The target is ribosomal protein S12 methylthiotransferase RimO from Pseudomonadota.

Target sequence: MRSTFIVGFPGETEEDFELLLNFLKEAQLDRVGCFKFSPVEGAPATEMAEQVPEEIKEERYHRFMQLQQEISANRLKQKVGKTLEVLVDEIDDEGIIGRSKADAPEVDGLVYIDNISGADVKVGDVIKVSITQSDEYDLWGTC

Starting minibinder: SPRIDLYLVEVEKGGRTASFLVALDDDGRVRFFPVIDGDELEPYRRDAPPAVRAAAERMFDLLFN

Structure prediction before any mutation:
């Protein structure tokens, strides 16, 4: 479903963490999660001497998630000006909501669609949408 | 900066399975990142050098031994 990384694992250095960040920059992953390492009673990792301070785990979590939000925003911005195939999930008075026809992310990746052509669109249709705007998570377009 | 090869290594022992993204640099240094899941990391699932697999197995033992 997604790739989820653990940060702050005992023995993790700043150099190791920066290597992970560089990997994210190069891999350009779509669906990425991050958890701070949480000790489990009795597990060998819990007793390792080189525990990462909780403040540092929190800082690394935020640095990780901030970088991933920037990556996602840039990837979505590259869709602006393009036409995508969108599966229609909902239609109401305010517009159409769908998802990219490709293997859409479990969490998000909605496409908000203004039906300016007046086409007869139904839930479950796959339609072509001209993308006009993006943010960190979603796209906007017209049909 | 050093060249880095990446491997997604799965270790299964004693009824448990865990995955690690393992970085190997030109100097032979191995670093690893525990991964809860790795759906987007499948391109890195390939035959790992023995040193990389051994490092992942040592980390598995630390987690679950």
């Amino acid at each position: 479903m997604r790739s989820t990384f653990i940060v702050g694992f005992p023995g993790e250095t700043e150099e190791d963490f920066e290597l992970l960040l560089n990997f994210l920059k190069e891999a350009q992953l779509d669906r990425v999660g991050c958890f701070k390492f949480s000790p489990v009673e009795g597990a060998p990792a819990t007793e390792m001497a080189e525990q990462v301070p909780e403040e540092i785990k929190e800082e690394r979590y935020h640095r990780f998630m901030q970088l991933q939000q920037e990556i996602s925003a840039n990837r979505l911005k590259q869709k602006v000006g393009k036409t995508l195939e969108v599966l229609v999930d909902e239609i109401d008075d305010e517009g159409i909501i769908g998802r990219s026809k490709a293997d859409a992310p479990e969490v998000d990746g909605l496409v908000y669609i203004d039906n300016i052509s007046g086409a007869d669109v139904k839930v479950g249709d796959v339609i072509k949408v001209s993308i006009t705007q993006s943010d960190e998570y979603d796209l906007w377009g017209t049909c | 900066s050093p060249r880095i090869d990446l491997y997604l290594v799965e270790v299964e022992k004693g009824g448990r399975t865990a995955s690690f993204l393992v970085a190997l640099d030109d100097d032979g240094r191995v670093r690893f990142f525990p991964v809860i899941d790795g759906d987007e990391l499948e391109p890195y699932r390939r035959d790992a050098p023995p040193a990389v697999r051994a490092a992942a197995e040592r980390m598995f033992d630390l987690l679950f031994n």

All structures here are computed, so every effect on binding is a prediction rather than a measurement.

Q: How does the binder fare with Leu6Phe and Asp39Phe?

A: It ranks far better and becomes the baseline. Phe6 keeps leucine's contact with target Phe23, perhaps benefiting from aromatic pairing. Position 39 trades contacts with target Met1 and Arg2 for a backbone hydrogen bond to target Ser3. Neither replacement can be credited alone.

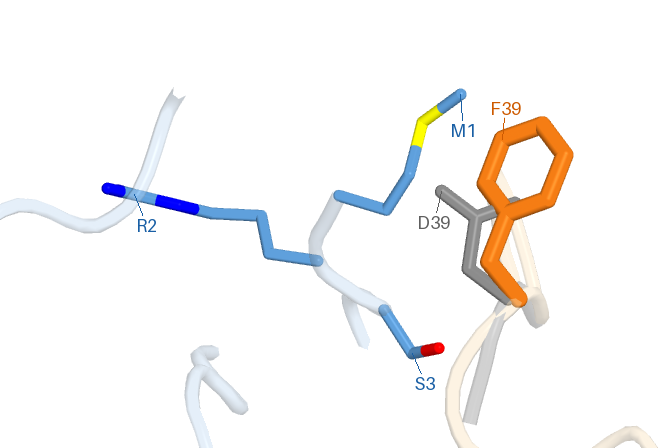
Asp39Phe beside target Met1, Arg2 and Ser3, with the old side chain gray, the new one orange and target residues blue. In every panel, a dashed line is a polar contact in that particular model; the discussion ignores those that don't recur across predictions.

Q: What follows from Arg31Lys, Phe33Ile and Ile36Thr?

A: The variant ranks far worse. In the baseline, Arg31 forms salt bridges with target Glu15 and Asp16, Phe33 covers target Leu19 and Leu20, and Ile36 meets target Ile6 and Phe35. Smaller side chains may weaken these contacts, but the variant cannot be placed reliably on the target.

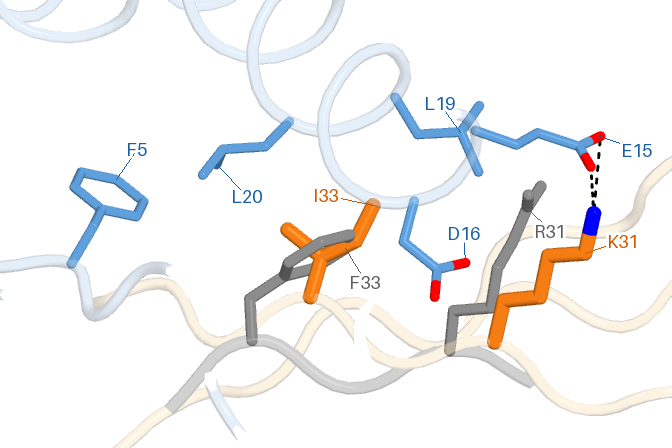
Phe33Ile and Arg31Lys near target Glu15, Asp16, Leu19 and Leu20.

Q: How do Phe33Trp and Asp37Tyr compare with the baseline?

A: They rank about level and are not kept. Trp33 retains target Leu19 and Leu20 but loses target Phe5 and Asp16, while Tyr37 adds contact with target Met1. The extra aromatic bulk brings no apparent net benefit.

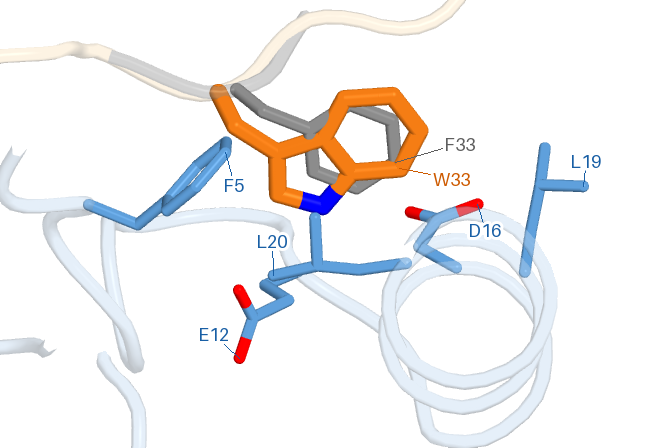
Phe33Trp with target Phe5, Asp16, Leu19 and Leu20.

Q: What if Phe33Trp comes with Ile36Leu and Phe39Glu?

A: The rank hardly moves, and the baseline stays. Trp33 again keeps only the two target leucines, and Leu36 reproduces isoleucine's contacts. Glu39 touches target Met1 and preserves the hydrogen bond to target Ser3, a backbone interaction that needs no aromatic ring.

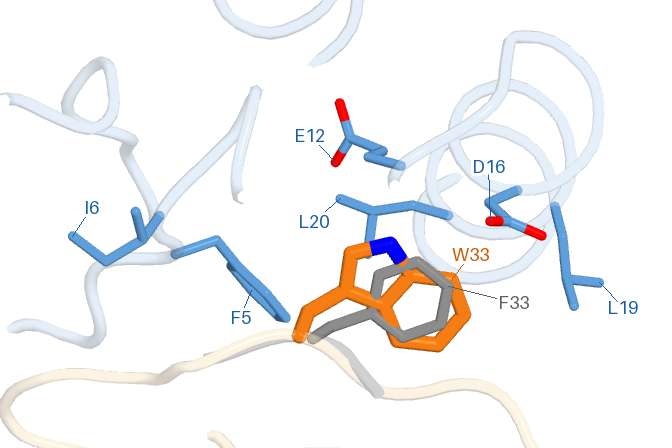
Phe33Trp among target Phe5, Ile6, Leu19 and Leu20.

Q: Where do Phe6Trp, Phe32Pro and Gly38Ala leave the binder?

A: It outperforms the baseline in silico, and all three replacements carry forward. The larger Trp6 reaches target Leu19 as well as Phe23, plausibly covering more of that hydrophobic helix face. Pro32 and Ala38 only graze the target, though both could restrict backbone motion. Their separate contributions are unresolved.

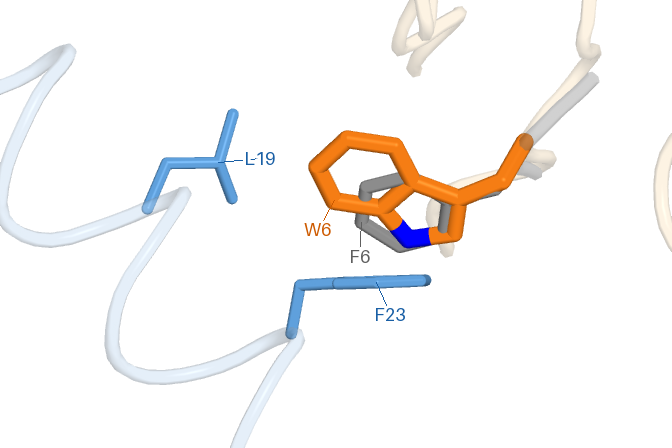
Phe6Trp beside target Leu19 and Phe23.

Q: What is the effect of Arg16Lys, Ile36Arg and Leu62Tyr?

A: The variant ranks about the same and is set aside. Position 16 has little contact to lose. Arg36 keeps the backbone hydrogen bond with target Thr4 while shifting from target Ile6 to Phe35. Tyr62 gains target Pro10 but gives up backbone bonding to target Thr46.

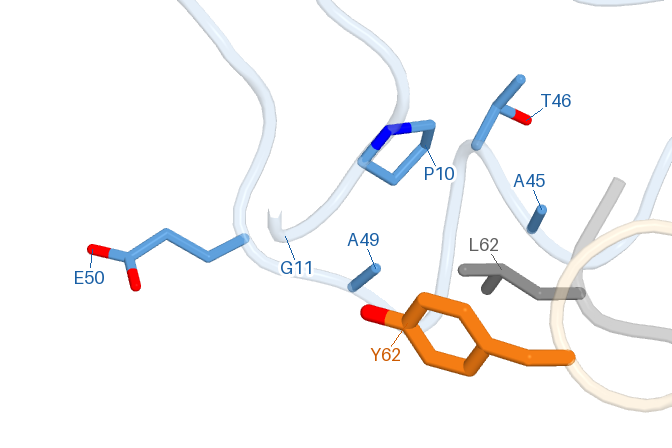
Leu62Tyr near target Pro10, Ala45, Thr46 and Ala49.

Q: How does a variant with Ile4Val, Trp6Tyr and Phe39Asp rank?

A: It roughly ties the baseline, which stands. The smaller Val4 and Tyr6 largely withdraw from target Leu19, while Asp39 adds a backbone hydrogen bond with target Arg2. These changes may offset each other.

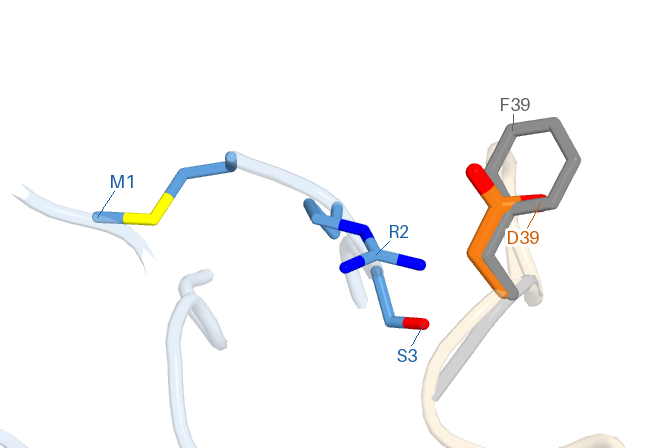
Phe39Asp with target Met1, Arg2 and Ser3.

Q: What happens with Leu21Arg, Ala23Leu and Asn65Val?

A: This variant underperforms in silico by a wide margin, and its modelled placement is unreliable. The baseline's Leu21 rests against target Phe5 and Phe23, where a charge would probably be costly to bury. Binder Leu23 might also crowd target Leu19, while Asn65 has only glancing contacts to lose. No single cause is established.

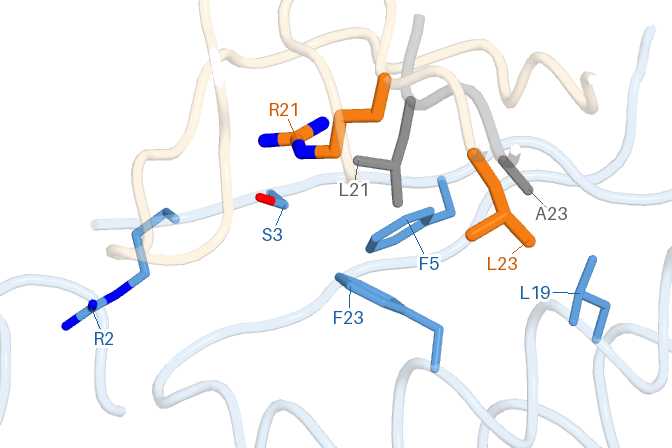
Leu21Arg and Ala23Leu near target Phe5, Leu19 and Phe23.

Q: How does the binder respond to Phe33Arg, Ile36Ala and Asn65Leu?

A: Its rank is essentially unchanged, so none is retained. Arg33 loses target Leu19 but still meets target Phe9 and Leu20, and a new salt bridge with target Glu12 may compensate. Ala36 preserves the backbone bond with target Thr4, and position 65 stays peripheral.

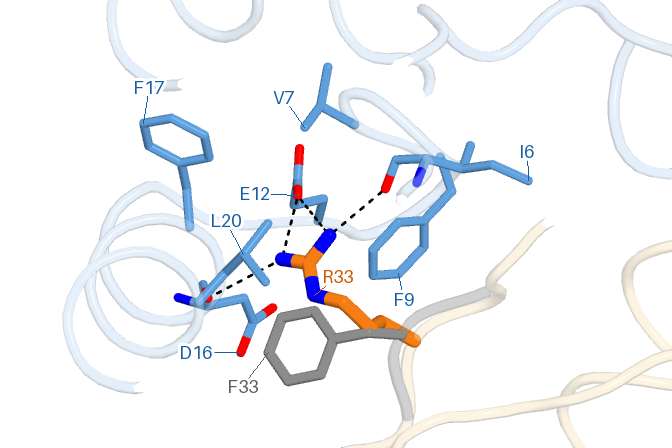
Phe33Arg among target Phe9, Glu12, Asp16 and Leu20.

Q: What comes of Val35Gln with Leu62Ser?

A: The pair ranks alongside the baseline without displacing it. Gln35 lies against target Phe5 as valine does. The small Ser62 loses leucine's packing and its backbone bonds to target Thr46, suggesting that these contacts are dispensable here.

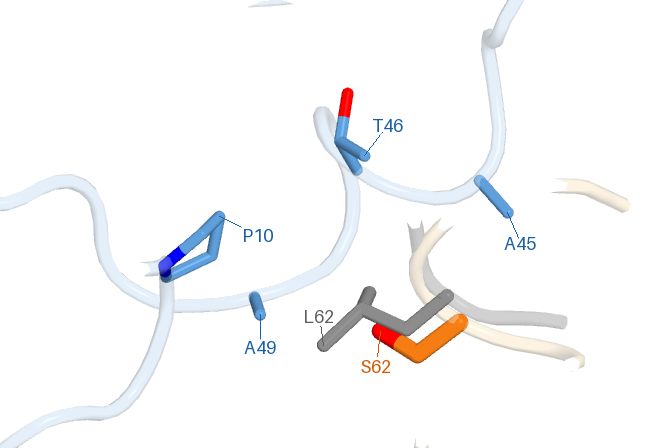
Leu62Ser beside target Ala45, Thr46 and Ala49.

Q: Do Pro34Val and Val35Thr change the ranking?

A: Not appreciably, and neither is kept. Val34 preserves proline's backbone bond with target Ile6 and its contact with target Phe9. Thr35, shaped much like valine, still meets target Phe5, so the strand pairing appears to accommodate both.

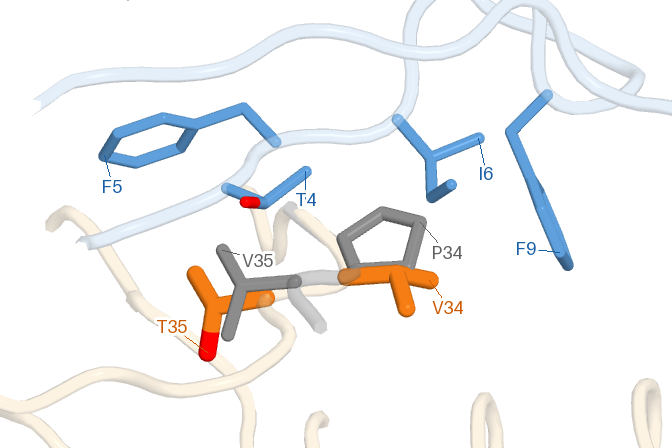
Pro34Val and Val35Thr with target Thr4, Phe5, Ile6 and Phe9.

Q: How does Phe33Trp fare alongside Ile36Pro?

A: The variant ranks about even, leaving the baseline in place. Trp33 exchanges contacts with target Phe9 and Leu19 for a hydrogen bond to target Glu12. Pro36, lacking an amide hydrogen, loses the bond with target Thr4, but binder Asp37 gains one to that residue, possibly compensating.

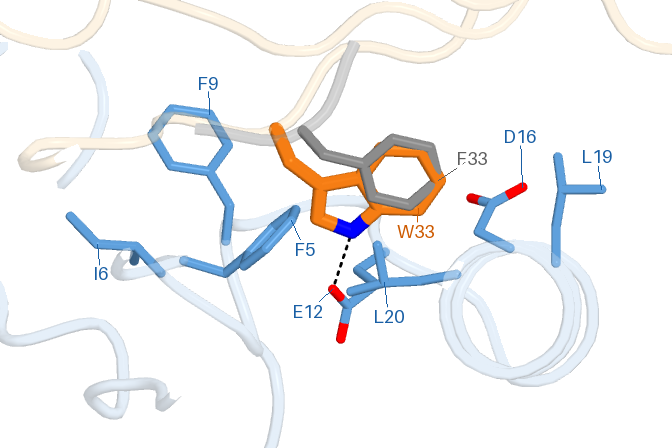
Phe33Trp near target Phe9, Glu12, Asp16 and Leu19.

Q: What about Phe39Asp together with Leu62Tyr?

A: They rank much like the baseline and are not adopted. Asp39 adds hydrogen bonds to the backbone of target Arg2, whereas Tyr62 loses leucine's contacts and finds no lasting partner. The gain may balance the loss.

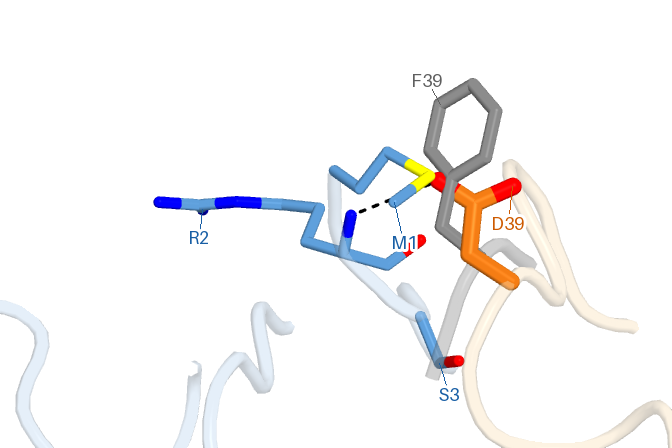
Phe39Asp beside target Met1, Arg2 and Ser3.

Q: Where does a variant with Ile36Gln, Tyr44Ile and Asp61Ser land?

A: It ranks about level, so the baseline holds. Gln36 keeps the backbone bond with target Thr4, Ile44 supplies another hydrophobic surface for target Phe23, and position 61 still only brushes target Ala45.

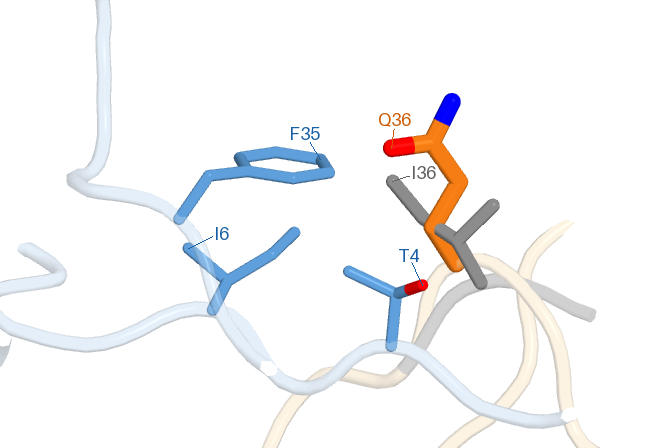
Ile36Gln with target Thr4, Ile6 and Phe35.

Q: What do Ala38Ser and Glu40Met do?

A: They leave the rank much as it is and are dropped. Ser38 remains marginal. Met40 keeps glutamate's contacts, adds target Arg31 and removes a negative charge beside target Asp30. The contacts do not explain why this brings no gain.

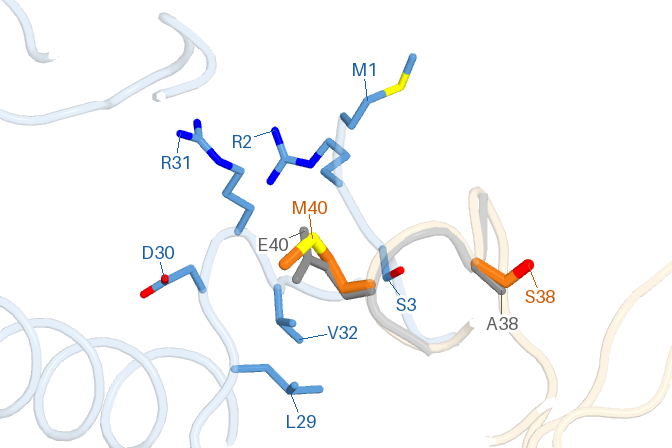
Glu40Met and Ala38Ser near target Arg2, Ser3, Asp30 and Arg31.

Q: How do Ile4Met and Leu41Met perform?

A: The variant ranks neither clearly higher nor lower, and the baseline remains. Met4 still meets target Leu19, and Met41 keeps target Phe5 and Phe23 while losing target Ser3. Methionine seems an adequate hydrophobic substitute.

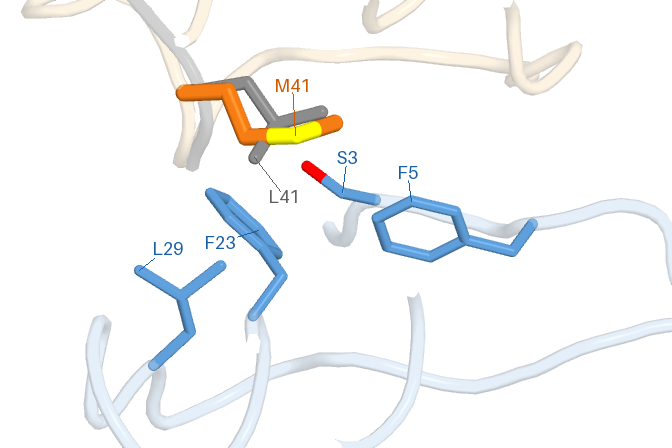
Leu41Met among target Ser3, Phe5, Phe23 and Leu29.

Q: What results from Arg29Glu and Phe33Asp?

A: The variant ranks far lower. Glu29 loses the salt bridge with target Glu15. Asp33 gives up target Phe9, Asp16 and Leu19 and puts a negative charge near target Glu12. Repulsion and lost hydrophobic contact are likely causes, though the two replacements cannot be separated.

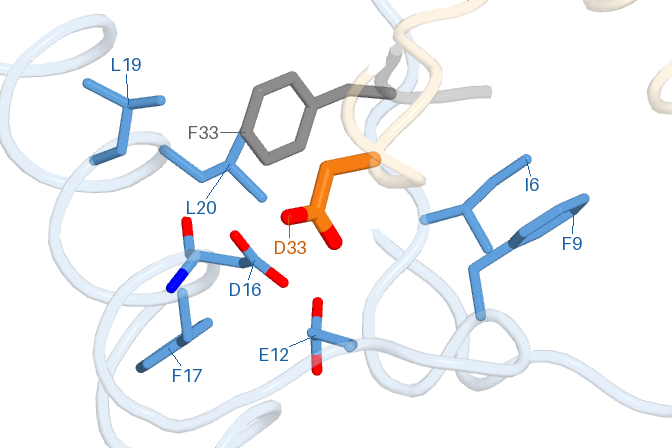
Phe33Asp with target Phe9, Glu12, Asp16, Leu19 and Leu20.

The best design overall carries Leu6Trp, Phe32Pro, Gly38Ala and Asp39Phe. It ranks far better than the start, and its interface is confidently predicted.

Final sequence: SPRIDWYLVEVEKGGRTASFLVALDDDGRVRPFPVIDAFELEPYRRDAPPAVRAAAERMFDLLFN

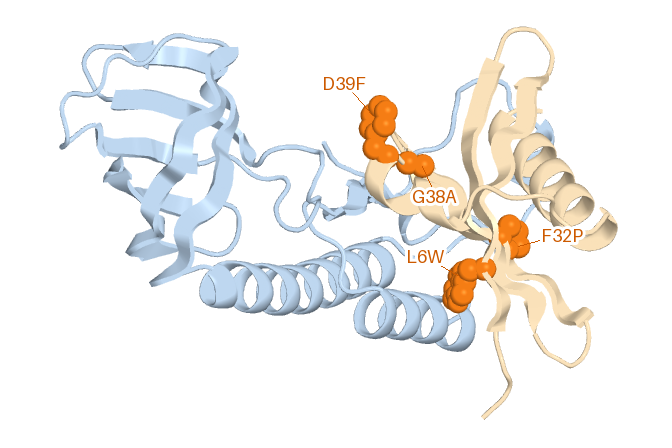
The final complex, with the target pale blue, the binder pale orange and side chains that differ from the start as orange spheres.

The predictions favor a binder that covers the target's hydrophobic Phe5, Leu19, Leu20 and Phe23. An aromatic residue at binder position 6, Phe or Trp at 33, and largely nonpolar side chains at 4, 21, 41 and 44 serve this role, though Arg is also tolerated at 33. Binder positions 34 and 36 pair through their backbones with target Ile6 and Thr4, while binder Arg29 and Arg31 complement target Glu15. Binder positions 36, 39 and 62 accept varied side chains.

The combinations to avoid, each judged only as a group, are acidic residues at binder positions 29 and 33, a charge at 21 with added bulk at 23, and smaller side chains at 31, 33 and 36 together.